Scientist: The target is the toluene 1,2-dioxygenase system ferredoxin subunit from a BD1-7 clade bacterium: MAFYPLERLINLKDGYRQTFVVNHKELMLVQVAGEHFVFQATCPHKHWPLMAGKIIGKTIECAKHGAQFSMETGLIATDDCSVDCGGLLVRPVVYEGAQIGIDVPASD

The starting nanobody, numbered sequentially along its chain, is: QVQLQESGGGLVQAGGSLRLSCAVSGIIVSKNYMYWYRQAPGKQRELVAIIMLLGSKFYADSAKGRFTISRDNTKNTVYLQMDNLKPEDTAVYYCNAPHKSQQYWGQGTQVTVSS

Folding the sequences together gives this model.
């Protein structure tokens, strides 16, 4: 596993959200109430971009169909999802020096 | 110092075509999601198209099949090709870039489609 930097800590504040390409996948980094979350940038059900989605507490809502997902666990937070558990792929946040990022496989 | 400036609007007959441009400075279009919105008189601003970092494109139902979002990374410019225009497409069209904690908007370009 190797550290993949996404952003410098000095650039982070509440309301931060930005997308990144890591190993051909689009990920989203957000800061809410001093906490950081990294997850897939598209809704698991219909692949709509989450960048415009509403953040409510620790959940993000898909702007297209209103499904809400925990940015912490990836689990769906609404009762109206026809697809169960593990809907949003989340990535553990890693801090190294003055940077925030994720761990990626070194052999990739 | 982020600036988005739309151009290419105008008057066109129904069935015609227009290409809108959004010249961007202060952010890199290939490293940011880019959006087109429109607002007709008396209506709420509505999404038209999105282009993602890897080039995936999304369209509102009203635009699908007729409009194409694209970008030129060397010119740091985003385009909206609008074909088979209808009077219902008459609106001010806005380029939009969410970037970090901010939302950046152009001033808009008027598109008027006559019947």
């Amino acid at each position: 596993m190797a550290f993949y930097p996404l952003e410098r800590l000095i650039n982070l504040k509440d309301g931060y959200r930005q997308t990144f390409v890591v190993n051909h996948k689009e990920l989203m980094l957000v800061q809410v109430a001093g906490e950081h979350f990294v997850f897939q940038a598209t809704c698991p059900h219909k692949h709509w971009p989450l960048m415009a989605g509403k953040i409510i507490g620790k959940t993000i809502e898909c702007a297209k169909h209103g499904a809400q997902f925990s940015m912490e666990t990836g689990l769906i937070a609404t009762d109206d999802c026809s697809v169960d558990c593990g809907g949003l792929l989340v990535r553990p946040v890693v801090y190294e020096g003055a940077q925030i990022g994720i761990d990626v496989p070194a052999s990739d | 110092q982020v600036q988005l400036q739309e151009s290419g609007g105008g008057l066109v007959q129904a069935g015609g075509s227009l290409r809108l441009s959004c010249a961007v400075s202060g952010i890199i279009v290939s490293k940011n999601y880019m959006y087109w919105y429109r607002q007709a008189p008396g209506k709420q601003r509505e999404l038209v198209a999105i282009i993602m970092l890897l080039g995936s494109k999304f369209y509102a139902d009203s635009a699908k099949g007729r409009f194409t979002i694209s970008r030129d990374n060397t010119k740091n410019t985003v385009y909206l090709q609008m074909d088979n225009l209808k009077p219902e497409d008459t609106a001010v069209y806005y380029c939009n870039a969410p970037h970090k904690s901010q939302q950046y908007w152009g001033q808009g370009t008027q598109v008027t489609v006559s019947s």

Colleague: Every structure and effect on binding here is computed, not measured.

Scientist: What does P98I do in the nanobody's CDR3?

Colleague: It makes binding far more likely, by the model. Proline touches the target's Met51, while isoleucine also reaches its Arg17. Extra nonpolar contact may help, as may freeing the backbone from proline's ring. This becomes the working design.

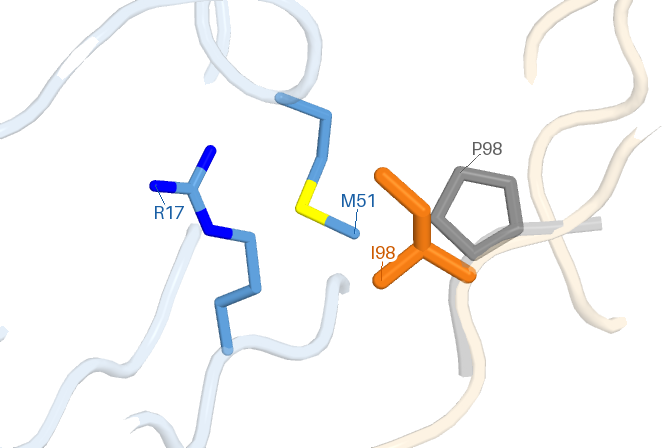
P98I beside target Arg17 and Met51, with the old side chain gray, the new one orange and target residues blue. Here and below, any dashes link polar atoms that lie close in one sampled model; the text counts only contacts that most of the models share.

Scientist: And S101F, in the same loop?

Colleague: The model rates this candidate more likely to bind, so it carries forward. Phenylalanine keeps serine's contact with target Lys13 and adds Tyr16. The binder's Tyr35 and Ile98 also reach target Ala52, so the gain may not be purely local.

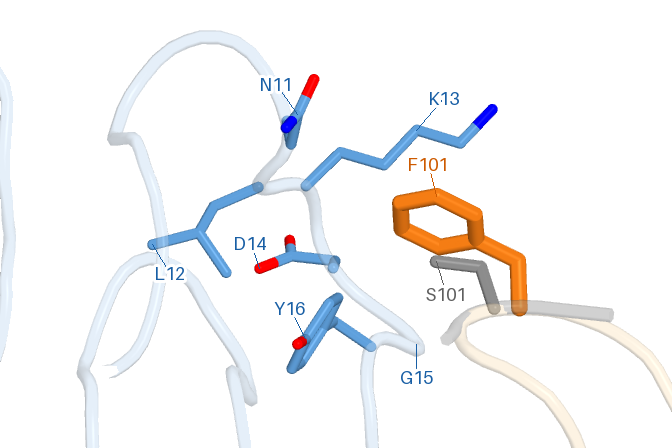
S101F with target Lys13, Tyr16 and their neighbors.

Scientist: What about Y33H and Y35R in CDR1, with F58T in CDR2?

Colleague: Predicted binding becomes far less likely, and we keep the working design. The model cannot place this candidate reliably. The original rings meet target Thr19, Glu26, His47, Trp48, Pro49, Met51 and Ala52. More polar replacements may suit that partly nonpolar surface poorly, but no single mutation can be blamed.

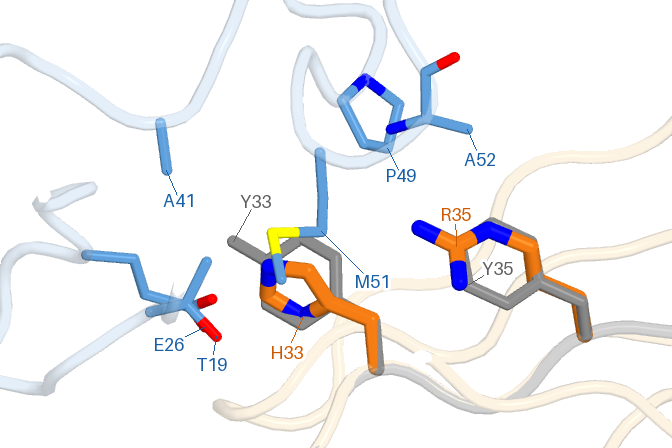
Y33H and Y35R overlaid on the earlier pose, near target Thr19, Glu26, Pro49, Met51 and Ala52.

Scientist: How does I98E fare in CDR3?

Colleague: It is far less likely to bind, by the model, so isoleucine stays. Glutamate forms a salt bridge with target Arg17 and still touches Met51, but contact with Ala52 disappears. Stripping water from a charge beside methionine may cost more than the bridge returns.

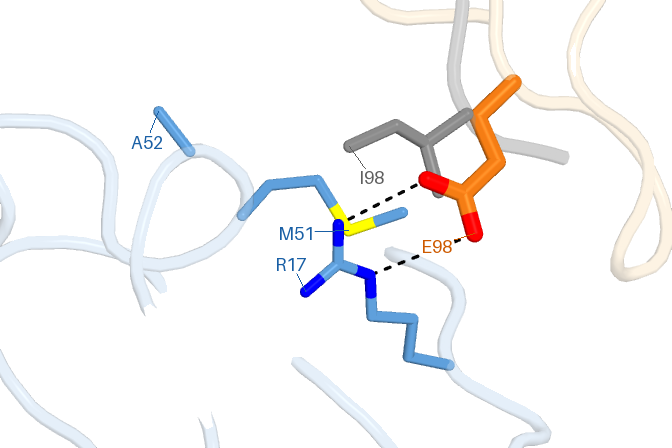
I98E with target Arg17, Met51 and Ala52.

Scientist: Suppose we combine Y33V in CDR1, S56T in CDR2 and K100R in CDR3.

Colleague: Binding is predicted to be more likely, and all three join the working design. Val33 keeps only target Met51, giving up tyrosine's other contacts, including a hydrogen bond to Glu26. Position 56 has no lasting contact either way. Arg100 preserves lysine's salt bridge to target Glu7, contact with Tyr16 and backbone hydrogen bonds with Arg17 and Gln18, and adds Asn11. This candidate alone cannot apportion the credit.

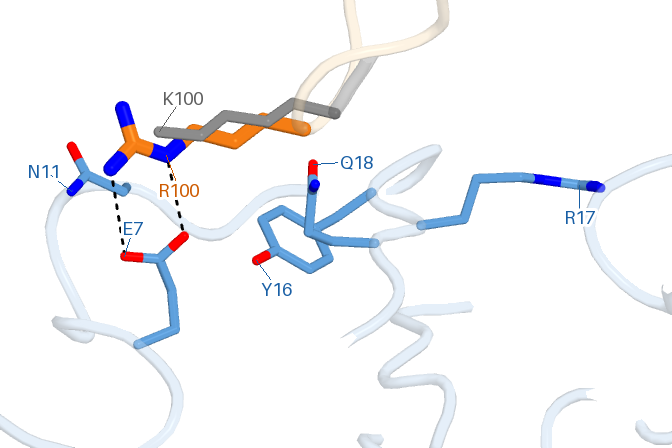
K100R with target Glu7, Asn11, Tyr16, Arg17 and Gln18.

Scientist: What if I98G removes that CDR3 side chain?

Colleague: The modelled chance of binding hardly changes, and Ile98 remains. Glycine loses target Arg17 and Met51 and only grazes Gln18. Those contacts seem dispensable here, so the earlier gain may owe more to removing proline.

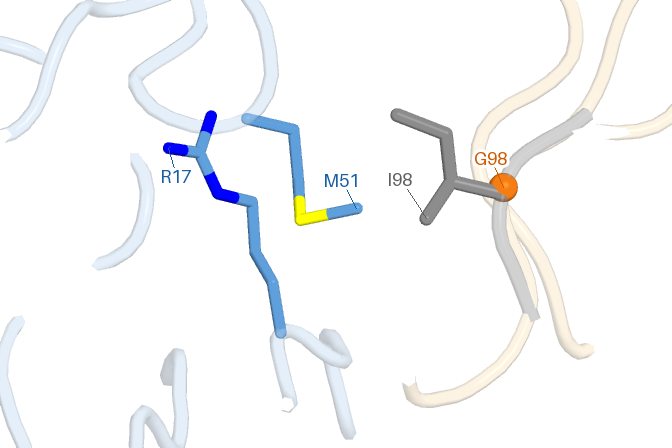
I98G with target Arg17 and Met51.

Scientist: And F101A, further along CDR3?

Colleague: The model finds it more likely to bind, making this the working design. Alanine retains target Lys13 but loses Tyr16. The contacts don't explain why this helps, given that phenylalanine improved on serine.

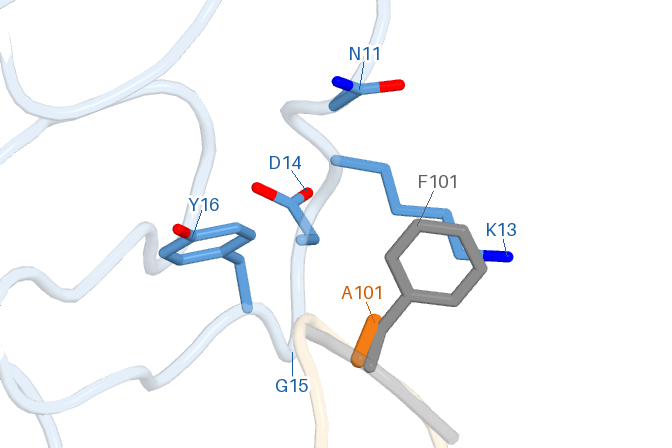
F101A with target Lys13, Tyr16 and their neighbors.

Scientist: What happens on reverting its neighbor with R100K?

Colleague: Binding becomes less likely in the prediction, so arginine stays. Lysine preserves the bridge to target Glu7 and the backbone bonds but misses Asn11. This isolates a benefit of arginine, plausibly from its longer reach and broader tip.

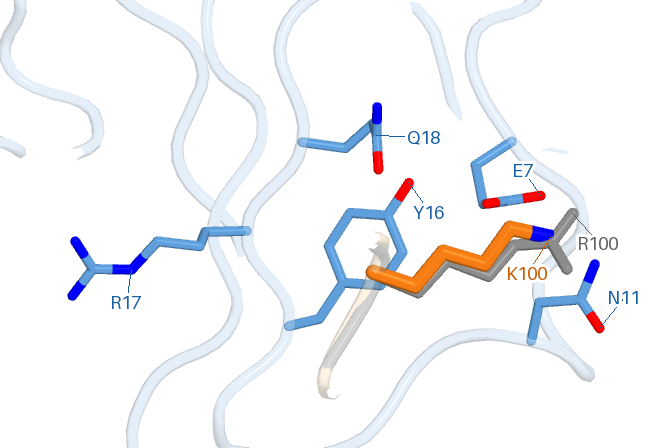
R100K with target Glu7, Asn11, Tyr16, Arg17 and Gln18.

Scientist: Does Q102G in CDR3 matter?

Colleague: It is about as likely to bind, by the model, and isn't adopted. Glutamine only brushes target Lys13 and glycine makes no steady contact, so little seems to be at stake.

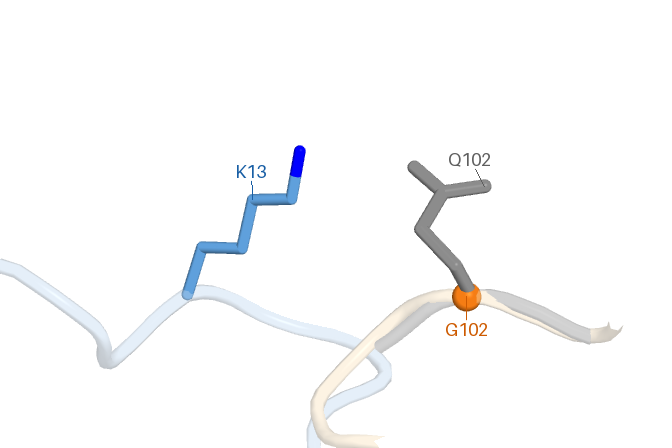
Q102G near target Lys13.

Scientist: How about L53I in CDR2?

Colleague: The model makes this candidate less likely to bind, and we retain leucine. Isoleucine keeps target Thr19, Val21 and the backbone hydrogen bond to Glu26, but loses Phe20. In CDR1, Lys31 loses its backbone bond to target Gln18, and Val33 leaves target Met51. Branching nearer the backbone probably fits this strand less well.

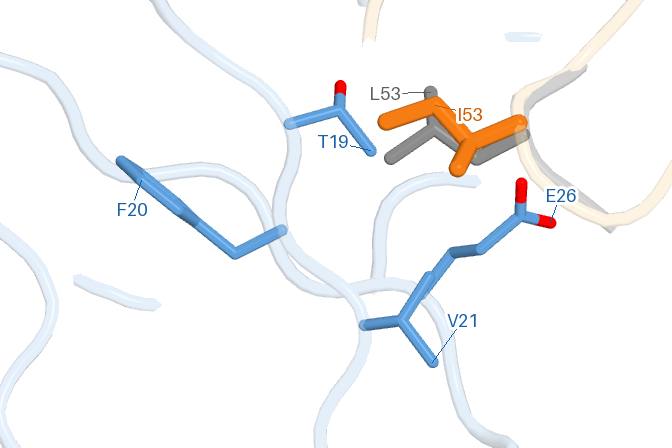
L53I with target Thr19, Phe20, Val21 and Glu26.

Scientist: And F58Y, also in CDR2?

Colleague: Its predicted likelihood of binding is much the same, so phenylalanine stays. Both rings rest against target His47, Trp48 and Pro49. The hydroxyl adds a hydrogen bond to the His47 backbone, while binder Lys31 loses its bond to target Gln18. The shared ring seems to matter more.

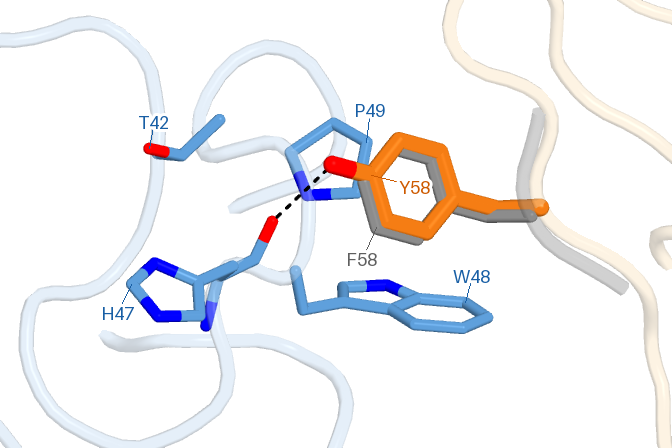
F58Y with target Thr42, His47, Trp48 and Pro49.

Scientist: What does R100L do in CDR3?

Colleague: It leaves the nanobody far less likely to bind, by the model, and is dropped. Leucine still touches target Asn11 and Tyr16, but the Glu7 salt bridge and backbone bonds with Arg17 and Gln18 vanish. The positive charge may anchor the loop so its backbone can pair with the target's strand.

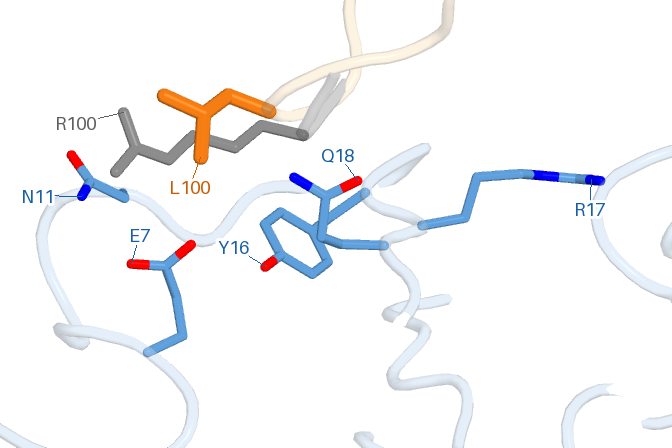
R100L with target Glu7, Asn11, Tyr16, Arg17 and Gln18.

Scientist: What about I50E, L53K and F58L together in CDR2?

Colleague: The model rates binding far less likely, so none is kept. No dependable binding arrangement emerges. Binder Ile50 and Phe58 normally cover target Trp48 and Pro49, while Leu53 covers Thr19 through Val21. Adding charges and removing a ring probably spoils these nonpolar contacts, though the effects can't be separated.

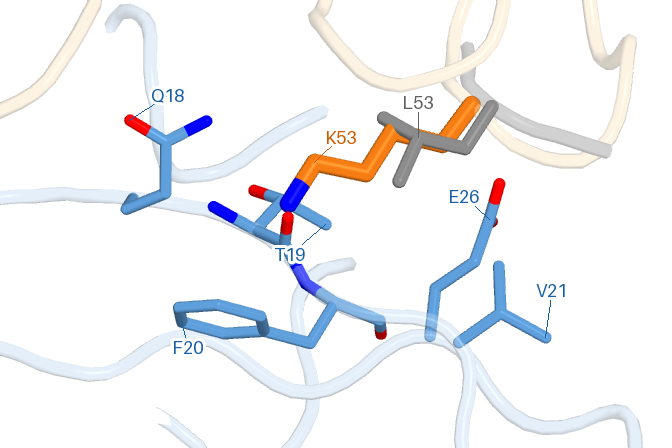
L53K overlaid on the earlier pose, near target Gln18, Thr19, Phe20, Val21 and Glu26.

Scientist: And H99T, R100D and A101Y together in CDR3?

Colleague: This candidate is far less likely to bind in the model, and the working design stands. Thr99 keeps the hydrogen bond to target Gln18, and Tyr101 adds Gly15 to its Lys13 contact. Asp100 puts a negative charge near target Glu7 and loses the Asn11 contact and Gln18 bond. Repulsion is a plausible cause, though it isn't isolated.

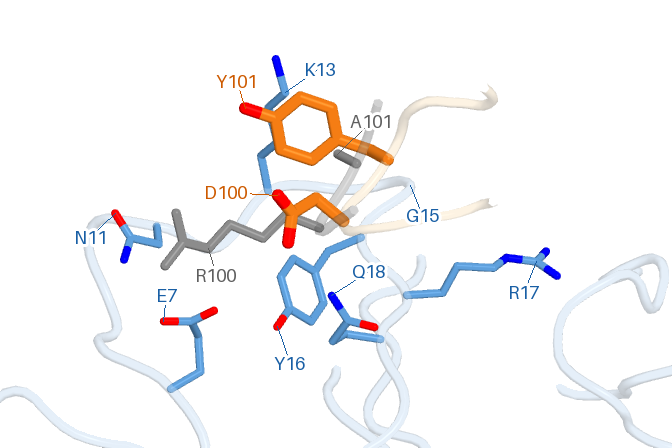
R100D and A101Y with target Glu7, Asn11, Lys13, Gly15, Tyr16, Arg17 and Gln18.

Scientist: What does A101W do on its own?

Colleague: By the model, binding is neither more nor less likely, so alanine remains. Tryptophan extends from target Lys13 to Asn11, Gly15 and Tyr16 without benefit. Neither size nor added contact explains the preferences at this CDR3 position.

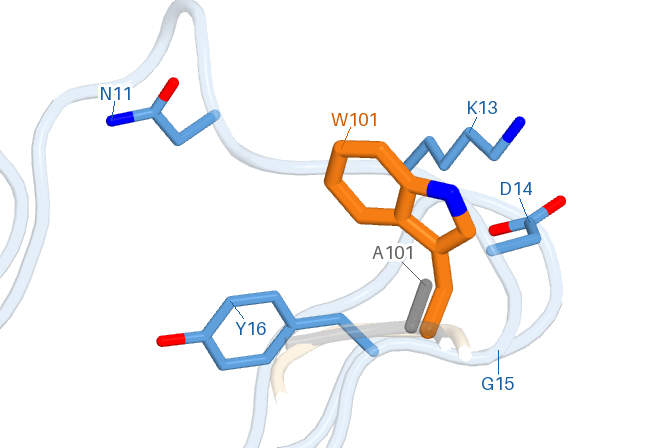
A101W with target Asn11, Lys13, Asp14, Gly15 and Tyr16.

Scientist: How does Y59K fare in CDR2?

Colleague: The predicted chance of binding holds level, and tyrosine stays. It skims target Trp48 and Lys64, while lysine skims only Trp48, suggesting a peripheral position.

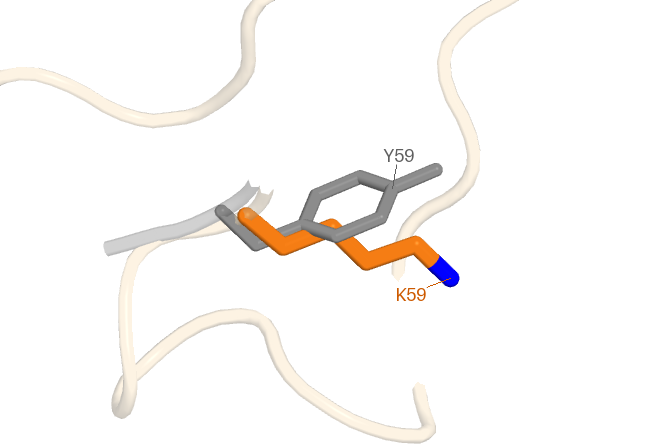
Y59K, with no target residue close enough to draw.

Scientist: And H99L in CDR3?

Colleague: It is roughly as likely to bind, by the model, and we keep histidine. Leucine cannot make histidine's side-chain hydrogen bond and only grazes target Gln18. That bond appears dispensable, as does the one from binder Lys31, which also goes.

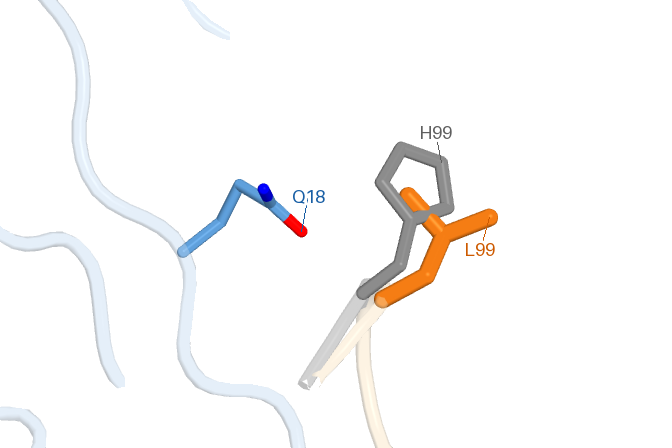
H99L with target Gln18.

Scientist: What about Y59N in CDR2?

Colleague: The model sees no real change in the likelihood of binding, so it isn't carried forward. Like lysine, asparagine loses the faint contact with target Lys64 and just brushes Trp48.

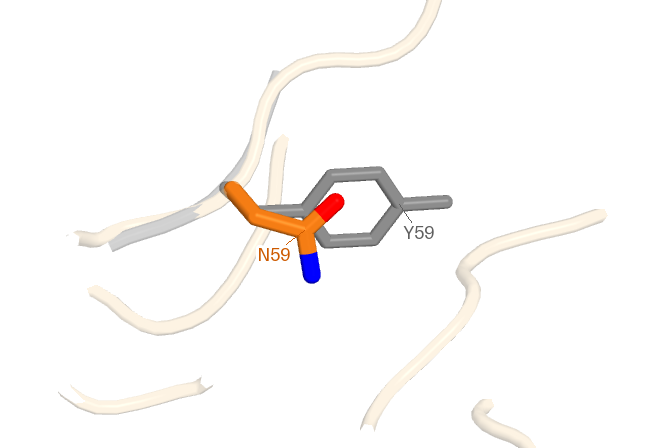
Y59N, with no target residue near enough to show.

Scientist: Which design comes out best overall?

Colleague: The one carrying Y33V, S56T, P98I, K100R and S101A. It has a confidently modelled interface and is predicted to be far more likely to bind than the start: QVQLQESGGGLVQAGGSLRLSCAVSGIIVSKNVMYWYRQAPGKQRELVAIIMLLGTKFYADSAKGRFTISRDNTKNTVYLQMDNLKPEDTAVYYCNAIHRAQQYWGQGTQVTVSS

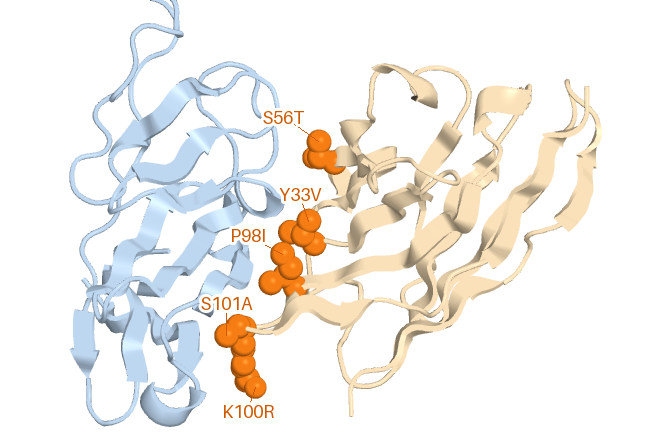
The final complex, with the target pale blue, the binder pale orange and side chains that differ from the start as orange spheres.

Scientist: So what does this target want from a binder?

Colleague: The predictions favor a positive side chain at binder position 100, preferably arginine, facing target Glu7 while the backbone pairs with Arg17 and Gln18. They also favor a nonpolar CDR2 face. Leu53 fits the target's strand from Thr19 to Val21, and Ile50 and an aromatic ring at 58 cover its Trp48 and Pro49. The binder's Asn32, Leu47, Met52, Leu54 and Asp61 also make contacts, but none is varied here.

Binder position 98 takes isoleucine or glycine, and alanine suffices at 101, while 59, 99 and 102 tolerate the changes tried. The predictions argue against proline or glutamate at 98, leucine at 100 and isoleucine at 53. Less certainly, since these come in combinations, they discourage an acid at 100 and charges on the nonpolar CDR2 face.